# Antibody mutations at the surface of an archaeal cupin

The binder, an antibody Fv, covers a patch of strands and loops on a cupin domain-containing protein from a Euryarchaeota archaeon. This surface mixes glycine- and proline-rich loops with hydrophobic and charged side chains.

Target sequence: MGAIVRNLPEEPWEKGIGPGIVDKKIMGPNDSNFMLMGLAKMEPGVKSPPHRHRYTQVFYFVDGKGQVVVDGEKHEVGPGSVVRFVHAEEHTVINPGPGPLTLIEVRVLPRGQTVWE

Starting antibody: VH: QVQLVQSGAEVKKPGASVKLSCKASGYTITDYGIHWVRQAPGQSLEWLGWIDFEDGETQYSQKFQDRVTITRDTSARTSYMELSSLRSGDTAVYFCARGFVYGKFSFLDYWGKGTLVTVSS VL: DIQMTQSPDSLAVSLGERATINCKSSQSLLNLWYLIELLAWYQQKPGQPPKVLIYWGSSRYSGVPDRFSASGSGTDFTLTISSLQAADVAVYYCHQSYKDPWTFGQGTKVEIK

Predicted starting complex, target first:
């Protein structure tokens, strides 16, 4: 079995976690027990529902400018920005516009864990 | 301000059908779905199904799949729920509620006031 | 079908005291892509529609007082009211949206002792 090559711009978006959010699976639940990876796009004016989790999550921002609120503290983000959540920080991603905000999202099991919770 | 306005109470005989309406206002309706949930007197809540306002995709509870139809009219900002072959056990308050456009991940953040449907001979 | 079992069926608590409601699902409610618990908690007062309190297992909905909190994962979930107030007298339901048909618990009636 050879390498899998995909051109994500040629693939359809799927409805994501909330209104105005779409994503594409890069590494899905059937690909790994330890890691998930997706490409997410948020339309202008969209705010993700605030939440927290114990697993490690990394955002890598690809295009657009936006904000991440972490435990109530606002951070400006744009292409090349990285945000890493490791301590169940409450967070929200905000796209104030005017264009789409695009990011890679990675979710990993913390070291030494075998279940997501 | 988000509002879901439901049609008035209905009294029906066994074997009839009922069609209830739920008009949505105060938000971008294509970003959200409408769920239908009923509650018989003194009982818990029972989910009937859901519709995506954007593309009209529906999902129904298997228990009601043969008797329930959920539709939407985007220009009227209204979802309809029709329940056929009514029986006395269908007497309940029928709620509509807003969920995220991806209904299967939903929580129901705004609810209509409910429509009482009474099925009696 | 996923069975949602709440305990207790009714609960009497003194004003200012802690109320604890448990909900158990017959299978895991964890969505394996978004890694969220597809479990919500609703409050219903007589003659009113339900109101959402908690979504995705533990996230408090906007405007819900801090005395409401929730925890749990997989199959075991808990709603806590840290200091009961008169306005909290209601029936509380847990709800799963993991699998068709989406089901509610039987409800827990909370009263002042």
């Amino acid at each position: 079995m050879g390498a899998i090559v995909r051109n994500l711009p040629e693939e359809p978006w799927e409805k994501g976690i909330g209104p105005g959010i779409v994503d594409k699976k890069i590494m899905g639940p059937n690909d790994s027990n330890f890691m998930l990876m997706g490409l997410a796009k948020m339309e202008p004016g969209v705010k993700s529902p605030p939440h927290r989790h114990r697993y490690t999550q990394v955002f890598y921002f690809v295009d657009g400018k936006g904000q991440v609120v972490v435990d109530g503290e606002k951070h400006e983000v744009g292409p090349g920005s990285v945000v890493r959540f490791v301590h169940a920080e409450e967070h929200t991603v905000i796209n104030p516009g005017p264009g789409p905000l695009t990011l890679i999202e990675v979710r990993v099991l913390p070291r030494g864990q075998t279940v997501w919770e | 301000q988000v509002q879901l306005v439901q049609s008035g109470a209905e009294v029906k005989k066994p074997g009839a059908s009922v069609k209830l309406s739920c008009k949505a206002s105060g938000y971008t309706i294509t970003d959200y779905g409408i769920h239908w949930v009923r509650q018989a007197p003194g009982q818990s809540l029972e989910w009937l199904g859901w519709i995506d306002f954007e593309d009209g995709e529906t999902q129904y509870s298997q228990k009601f799949q043969d008797r329930v139809t959920i539709t939407r009219d985007t220009s009227a900002r209204t979802s309809y729920m029709e329940l056929s072959s009514l029986r006395s056990g269908d007497t309940a308050v029928y709620f509509c509620a807003r969920g995220f456009v991806y209904g299967k991940f939903s929580f129901l953040d705004y609810w209509g006031k409910g429509t009482l449907v009474t099925v009696s001979s | 079908d996923i069975q949602m079992t709440q305990s207790p069926d009714s609960l009497a608590v003194s004003l200012g005291e802690r109320a604890t409601i448990n909900c158990k699902s017959s299978q895991s409610l964890l969505n394996l892509w978004y890694l969220i618990e597809l479990l919500a908690w609703y409050q219903q007062k007589p003659g009113q529609p339900p109101k959402v309190l908690i979504y995705w297992g533990s996230s408090r909905y906007s405007g819900v007082p801090d005395r409401f909190s929730a925890s749990g994962s997989g199959t075991d979930f808990t709603l806590t009211i840290s200091s009961l107030q008169a306005a909290d007298v209601a029936v509380y339901y847990c709800h799963q949206s993991y699998k068709d048909p989406w089901t509610f618990g039987q409800g827990t009636k909370v009263e002042i002792k």

Numbering is sequential along each chain. All structures and outcomes are computed predictions, not measurements.

## 1. Heavy-chain 32 and 100, light-chain 33

This candidate combines heavy-chain Tyr32→Val and Phe100→Leu with light-chain Trp33→Phe. Both heavy-chain rings rest on target Pro19, Phe100 also reaches target Pro49, and Trp33 lies against target Lys25, Gly28, Pro29 and Leu36 to Gly38.

Predicted affinity is essentially unchanged, and the starting design stays. Val32 and Leu100 make no lasting contact, while Phe33 keeps much of the tryptophan's site and its backbone hydrogen bond to target Arg107. The lost contacts appear to cost little together.

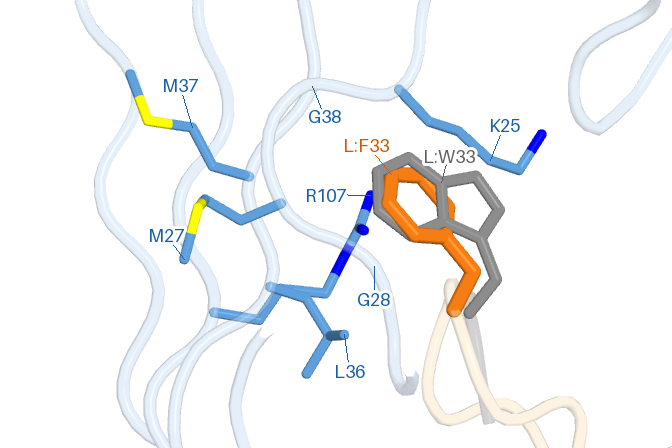
Light-chain Trp33→Phe near target Lys25, Leu36 and Met37, with the old side chain gray, the new one orange and target residues blue. In every panel, a dashed line is a polar contact in that particular model; the text goes by what most predictions agree on, which may be fewer bonds.

## 2. Heavy-chain 55 and 102, light-chain 55

The mutations are heavy-chain Asp55→Glu and Tyr102→Phe, and light-chain Tyr55→Val. Asp55 forms a salt bridge with target Lys15, and Tyr102 runs along target Lys15 to Gly18. Light-chain Tyr55 touches target Pro49 and hydrogen-bonds to the backbone of target Pro50.

Predicted binding is weaker. Glu55 and Val55 disengage, and Phe102 retains only target Lys15. Any of these losses could contribute.

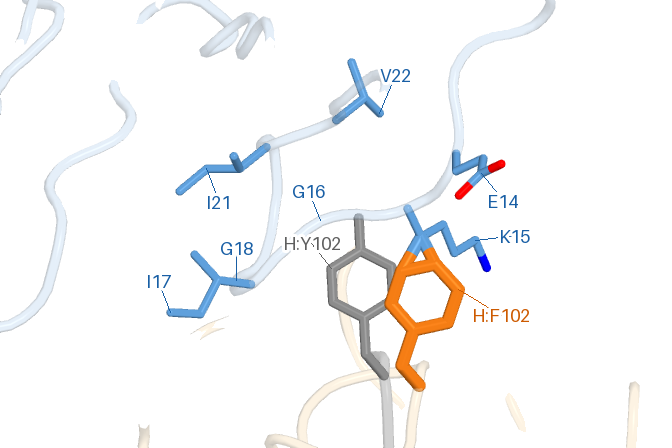
Heavy-chain Tyr102→Phe beside target Lys15 to Gly18.

## 3. Heavy-chain 101 and 102

Heavy-chain Val101→Gly and Tyr102→Gly alter CDR-H3, where the valine grazes target Lys15 and the tyrosine follows target Lys15 to Gly18.

The candidate is a better predicted binder, and both glycines are carried forward. They make almost no contact, although heavy-chain Phe100 now reaches target Gly18. Contacts alone do not explain the gain; a less bulky, more flexible loop may settle more easily.

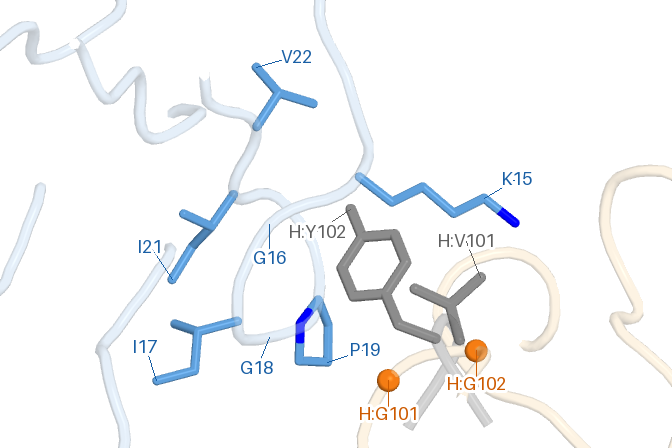
Heavy-chain Val101→Gly and Tyr102→Gly beside target Lys15 to Pro19.

## 4. Heavy-chain 28, light-chain 33

Heavy-chain Thr28→Asn changes a residue away from the target. Light-chain Trp33→Tyr changes the ring lying against target Lys25, Pro29, Leu36 and Met37.

The predicted effect is neutral, and neither mutation is kept. Asn28 stays unengaged. Tyr33 adds hydrogen bonds to the backbone of target Met37 and Gly38, while heavy-chain Asp55 loses its salt bridge. Gains and losses may cancel.

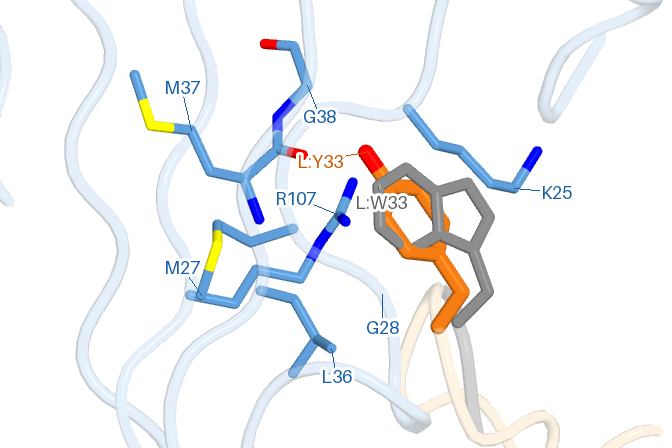
Light-chain Trp33→Tyr near target Lys25, Met37 and Gly38.

## 5. Heavy-chain 108, light-chain 33

Light-chain Trp33→Tyr, at the same site by target Met37, now accompanies heavy-chain Leu108→Phe, whose leucine has no stable target contact.

Predicted affinity holds level, so the best design so far stands. Phe108 remains off the interface, and Tyr33 forms the same hydrogen bonds. These may merely compensate for the smaller ring.

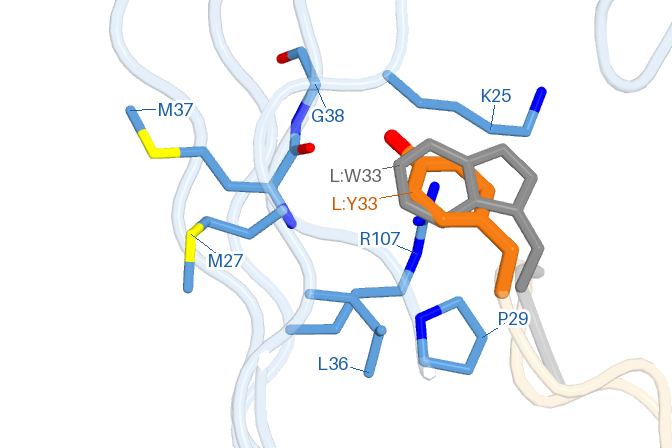
Light-chain Trp33→Tyr among target Pro29, Leu36, Met37 and Gly38.

## 6. Heavy-chain 100, light-chain 32 and 34

This candidate carries heavy-chain Phe100→Val and light-chain Leu32→Ile and Tyr34→Gly. Phe100 touches target Gly18, Pro19 and Pro49, and Leu32 meets target Pro29. Tyr34 covers target Gly16 and Ile17 and hydrogen-bonds to target Asp23.

Predicted binding is far weaker, and the antibody cannot be placed reliably. Losing Tyr34's ring and hydroxyl is a plausible cause, though it is not tested alone.

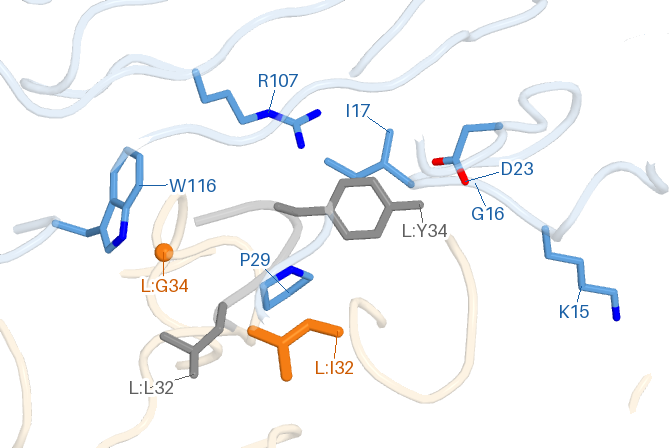
Light-chain Tyr34→Gly and Leu32→Ile, overlaid on the earlier design's pose near target Ile17, Asp23 and Pro29.

## 7. Heavy-chain 31 and 100, light-chain 33

Heavy-chain Asp31→Leu and Phe100→Asp replace residues touching target Pro19. They come with light-chain Trp33→Tyr, beside target Leu36 and Met37.

Predicted affinity rises, and all three mutations are retained. Leu31 reaches target Val46, Asp100 only brushes the prolines, and Tyr33 repeats its hydrogen bonds. Since the tyrosine brought no gain earlier, the heavy-chain pair is the likelier source, perhaps through the new hydrophobic contact.

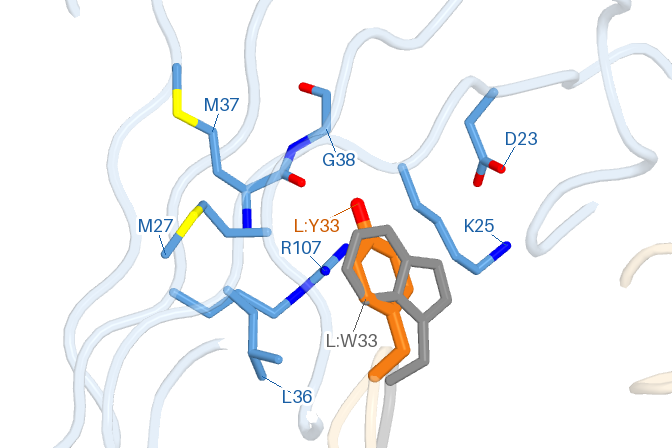
Light-chain Trp33→Tyr near target Lys25, Leu36, Met37 and Gly38.

## 8. Heavy-chain 31, 100, 103 and 105

The heavy-chain mutations are Leu31→Phe, Asp100→Asn, Gly103→Ser and Phe105→Tyr. Leu31 touches target Val46, Asp100 skims target Pro19 and Pro49, Gly103 is unengaged, and Phe105 meets target Gly16.

The predicted effect is positive, making this the best design so far. Phe31 spans target Pro19, Gly20, Glu43 and Val46. Asn100 settles against target Pro19, Tyr105 adds target Ile17, and Ser103 stays clear. Broader coverage of nonpolar surface probably helps, but no single mutation can be credited.

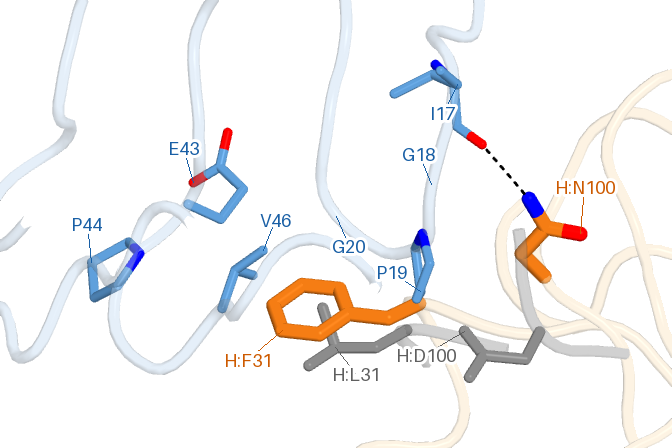
Heavy-chain Leu31→Phe and Asp100→Asn near target Pro19, Gly20, Glu43 and Val46.

## 9. Heavy-chain 31, light-chain 32

Heavy-chain Phe31→Ile replaces the ring between target Pro19 and Val46, and light-chain Leu32→Asp replaces a contact with target Pro29.

Predicted binding is about as strong as before, and neither is adopted. Ile31 keeps target Pro19 and Gly20, and Asp32 still meets target Pro29. A smaller hydrophobic residue seems sufficient at heavy-chain 31.

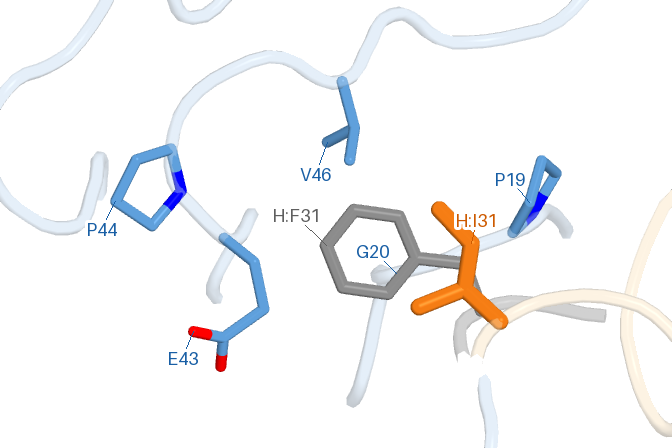
Heavy-chain Phe31→Ile near target Pro19, Gly20 and Val46.

## 10. Heavy-chain 52 and 102, light-chain 34

Heavy-chain Asp52→Thr and Gly102→Lys accompany light-chain Tyr34→Met. Asp52 pairs with target Lys15, which Gly102 grazes, and Tyr34 hydrogen-bonds to target Asp23.

The candidate is a poorer predicted binder. The salt bridge disappears, and Lys102 lies against target Lys15, a potentially repulsive pairing. Met34 touches target Ile17 and Asp23 without the hydroxyl's bond, and light-chain Tyr33 shifts toward that aspartate. Each change could carry a cost.

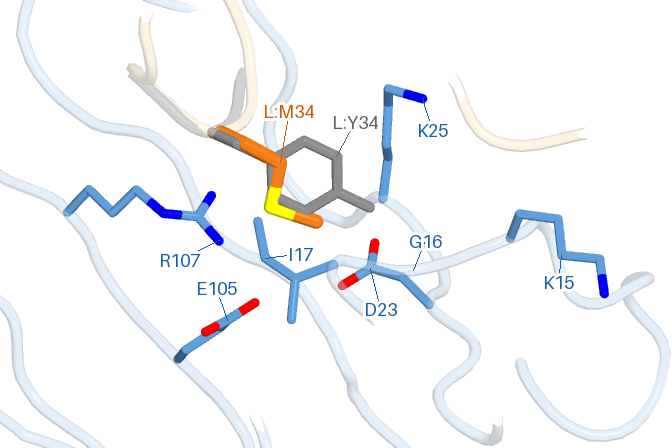
Light-chain Tyr34→Met near target Ile17 and Asp23.

## 11. Heavy-chain 32 and 101

Heavy-chain Tyr32→Val changes a ring on target Pro19, and heavy-chain Gly101→Glu changes a residue without lasting contact.

Predicted affinity falls sharply. Both new residues touch target Pro19, and heavy-chain Phe31 loses target Val46. Val32 was tolerated in candidate 1, in a different background, so Glu101 is the likelier cause: it puts bulk and charge against a nonpolar ring.

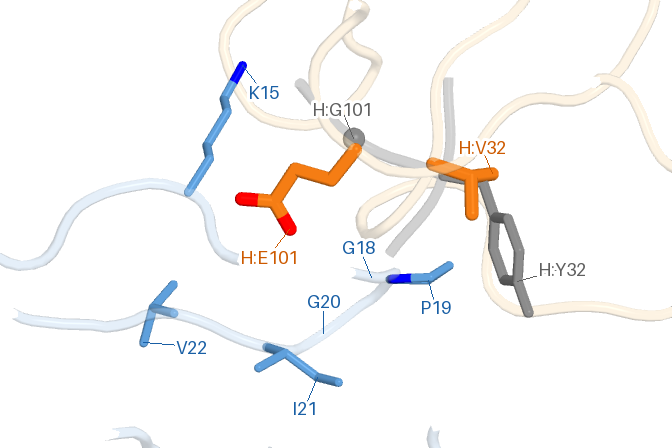
Heavy-chain Gly101→Glu and Tyr32→Val near target Gly18, Pro19 and Gly20.

## 12. Heavy-chain 32 and 100, light-chain 35

Heavy-chain Tyr32→Phe and Asn100→Arg alter contacts with target Pro19. Light-chain Leu35→Asn replaces a side chain nestled among target Leu36, Tyr55, Arg107 and Leu109.

The predicted effect is strongly negative. Phe32 and Arg100 still touch the proline, whereas Asn35 meets only target Tyr55 and Trp116. A polar amide probably suits the leucine's largely hydrophobic site poorly, though the arginine may also contribute.

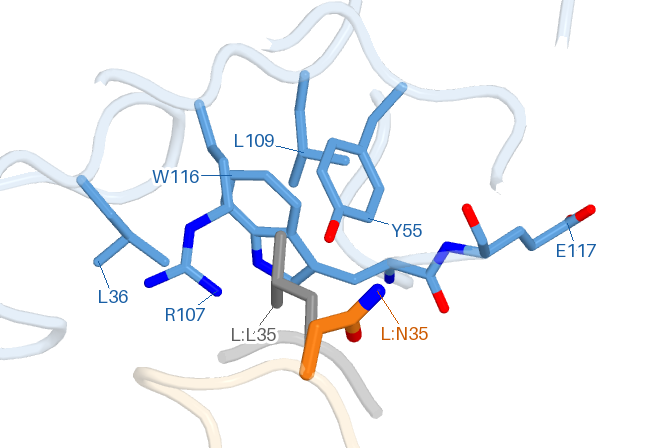
Light-chain Leu35→Asn near target Leu36, Tyr55, Leu109 and Trp116.

## 13. Heavy-chain 31 and 107

The mutations are heavy-chain Phe31→Lys and Phe107→Tyr. The first ring spans target Pro19 to Val46, and the second rests on target Pro49.

Predicted binding weakens. Both replacements make only glancing contact, even with target Glu43 near the lysine. These sites appear to prefer nonpolar side chains, although the two effects cannot be separated.

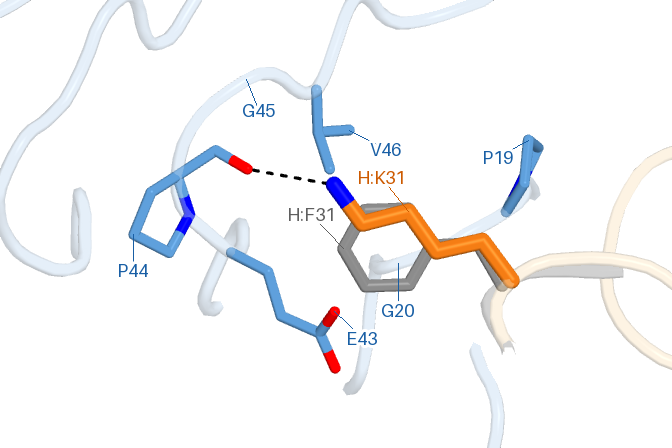
Heavy-chain Phe31→Lys near target Pro19, Glu43 and Val46.

## 14. Light-chain 33 and 34

Light-chain Tyr33→Asp and Tyr34→Ser replace neighboring rings. Tyr33 hydrogen-bonds to the backbone of target Met37 and Gly38, while Tyr34 covers target Gly16 and Ile17 and bonds to target Asp23.

This is a much poorer predicted binder. Asp33 retains only target Lys25 and Pro29, and Ser34 makes just a backbone hydrogen bond to target Arg107. Short side chains apparently cannot fill these sites, and a new salt bridge from heavy-chain Lys104 to target Glu14 does not compensate.

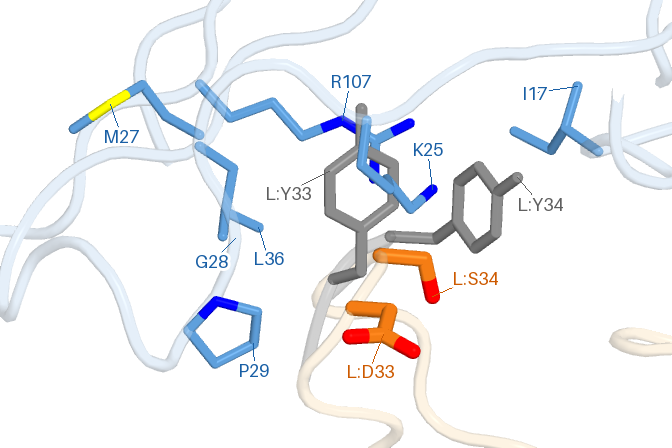
Light-chain Tyr33→Asp and Tyr34→Ser near target Ile17, Lys25, Pro29 and Arg107.

## 15. Heavy-chain 31 and 100, light-chain 34 and 58

Heavy-chain Phe31→Tyr and Asn100→Tyr join light-chain Tyr34→Lys and Ser58→Asp. Phe31 and Asn100 touch target Pro19, Tyr34 bonds to target Asp23, and Ser58 is unengaged.

Predicted affinity drops. Both new tyrosines keep target Pro19, and Asp58 makes no contact. Lys34 forms salt bridges with target Asp23 and Glu105 but approaches the positive target Arg107, while light-chain Tyr33 loses its contacts with target Leu36 to Gly38. Repulsion and this rearrangement may outweigh the new bridges.

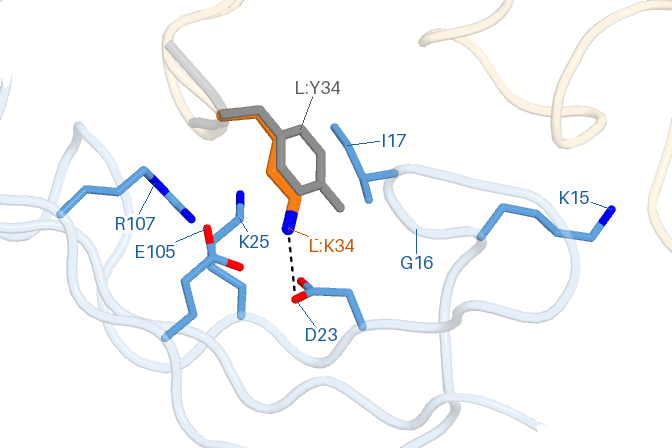
Light-chain Tyr34→Lys near target Asp23, Glu105 and Arg107.

## What the predictions favor

Candidate 8 is the best design overall, a far better predicted binder than the start, with a confidently modelled interface. It carries heavy-chain Asp31→Phe, Phe100→Asn, Val101→Gly, Tyr102→Gly, Gly103→Ser and Phe105→Tyr, plus light-chain Trp33→Tyr.

Final antibody: VH: QVQLVQSGAEVKKPGASVKLSCKASGYTITFYGIHWVRQAPGQSLEWLGWIDFEDGETQYSQKFQDRVTITRDTSARTSYMELSSLRSGDTAVYFCARGNGGSKYSFLDYWGKGTLVTVSS VL: DIQMTQSPDSLAVSLGERATINCKSSQSLLNLYYLIELLAWYQQKPGQPPKVLIYWGSSRYSGVPDRFSASGSGTDFTLTISSLQAADVAVYYCHQSYKDPWTFGQGTKVEIK

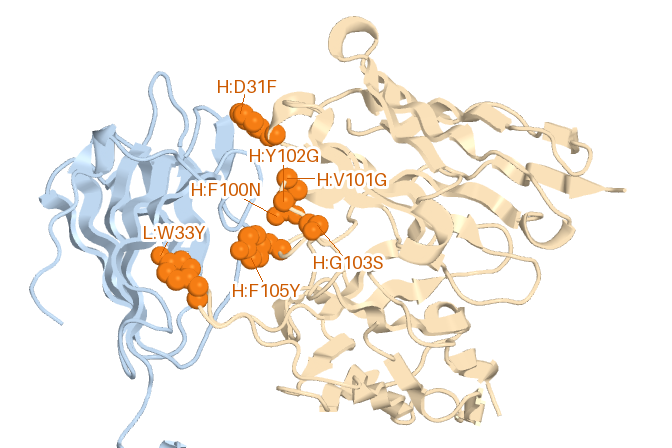
The final complex, with the target pale blue, the binder pale orange and side chains that differ from the start as orange spheres.

Because mutations were tested in groups, preferences at single positions are inferences. In the light chain, the predictions favor an aromatic residue at 33 against target Lys25, Leu36 and Met37, tyrosine at 34 between target Ile17 and Asp23, and leucine at 35 near target Leu36 and Leu109. Light-chain Tyr55 and Trp56 remain against target Pro49.

In the heavy chain, they favor phenylalanine or isoleucine at 31 beside target Pro19, glycines at 101 and 102, and Asp52 paired with target Lys15. Rings at heavy-chain 105 and 107 cover target Ile17 and Pro49, respectively, while heavy-chain 100 needs no ring.

The changes to avoid are shrinking light-chain 33 to 35 to small or short polar residues, placing lysine at light-chain 34, and adding long, charged side chains at heavy-chain 31 or 100 to 102.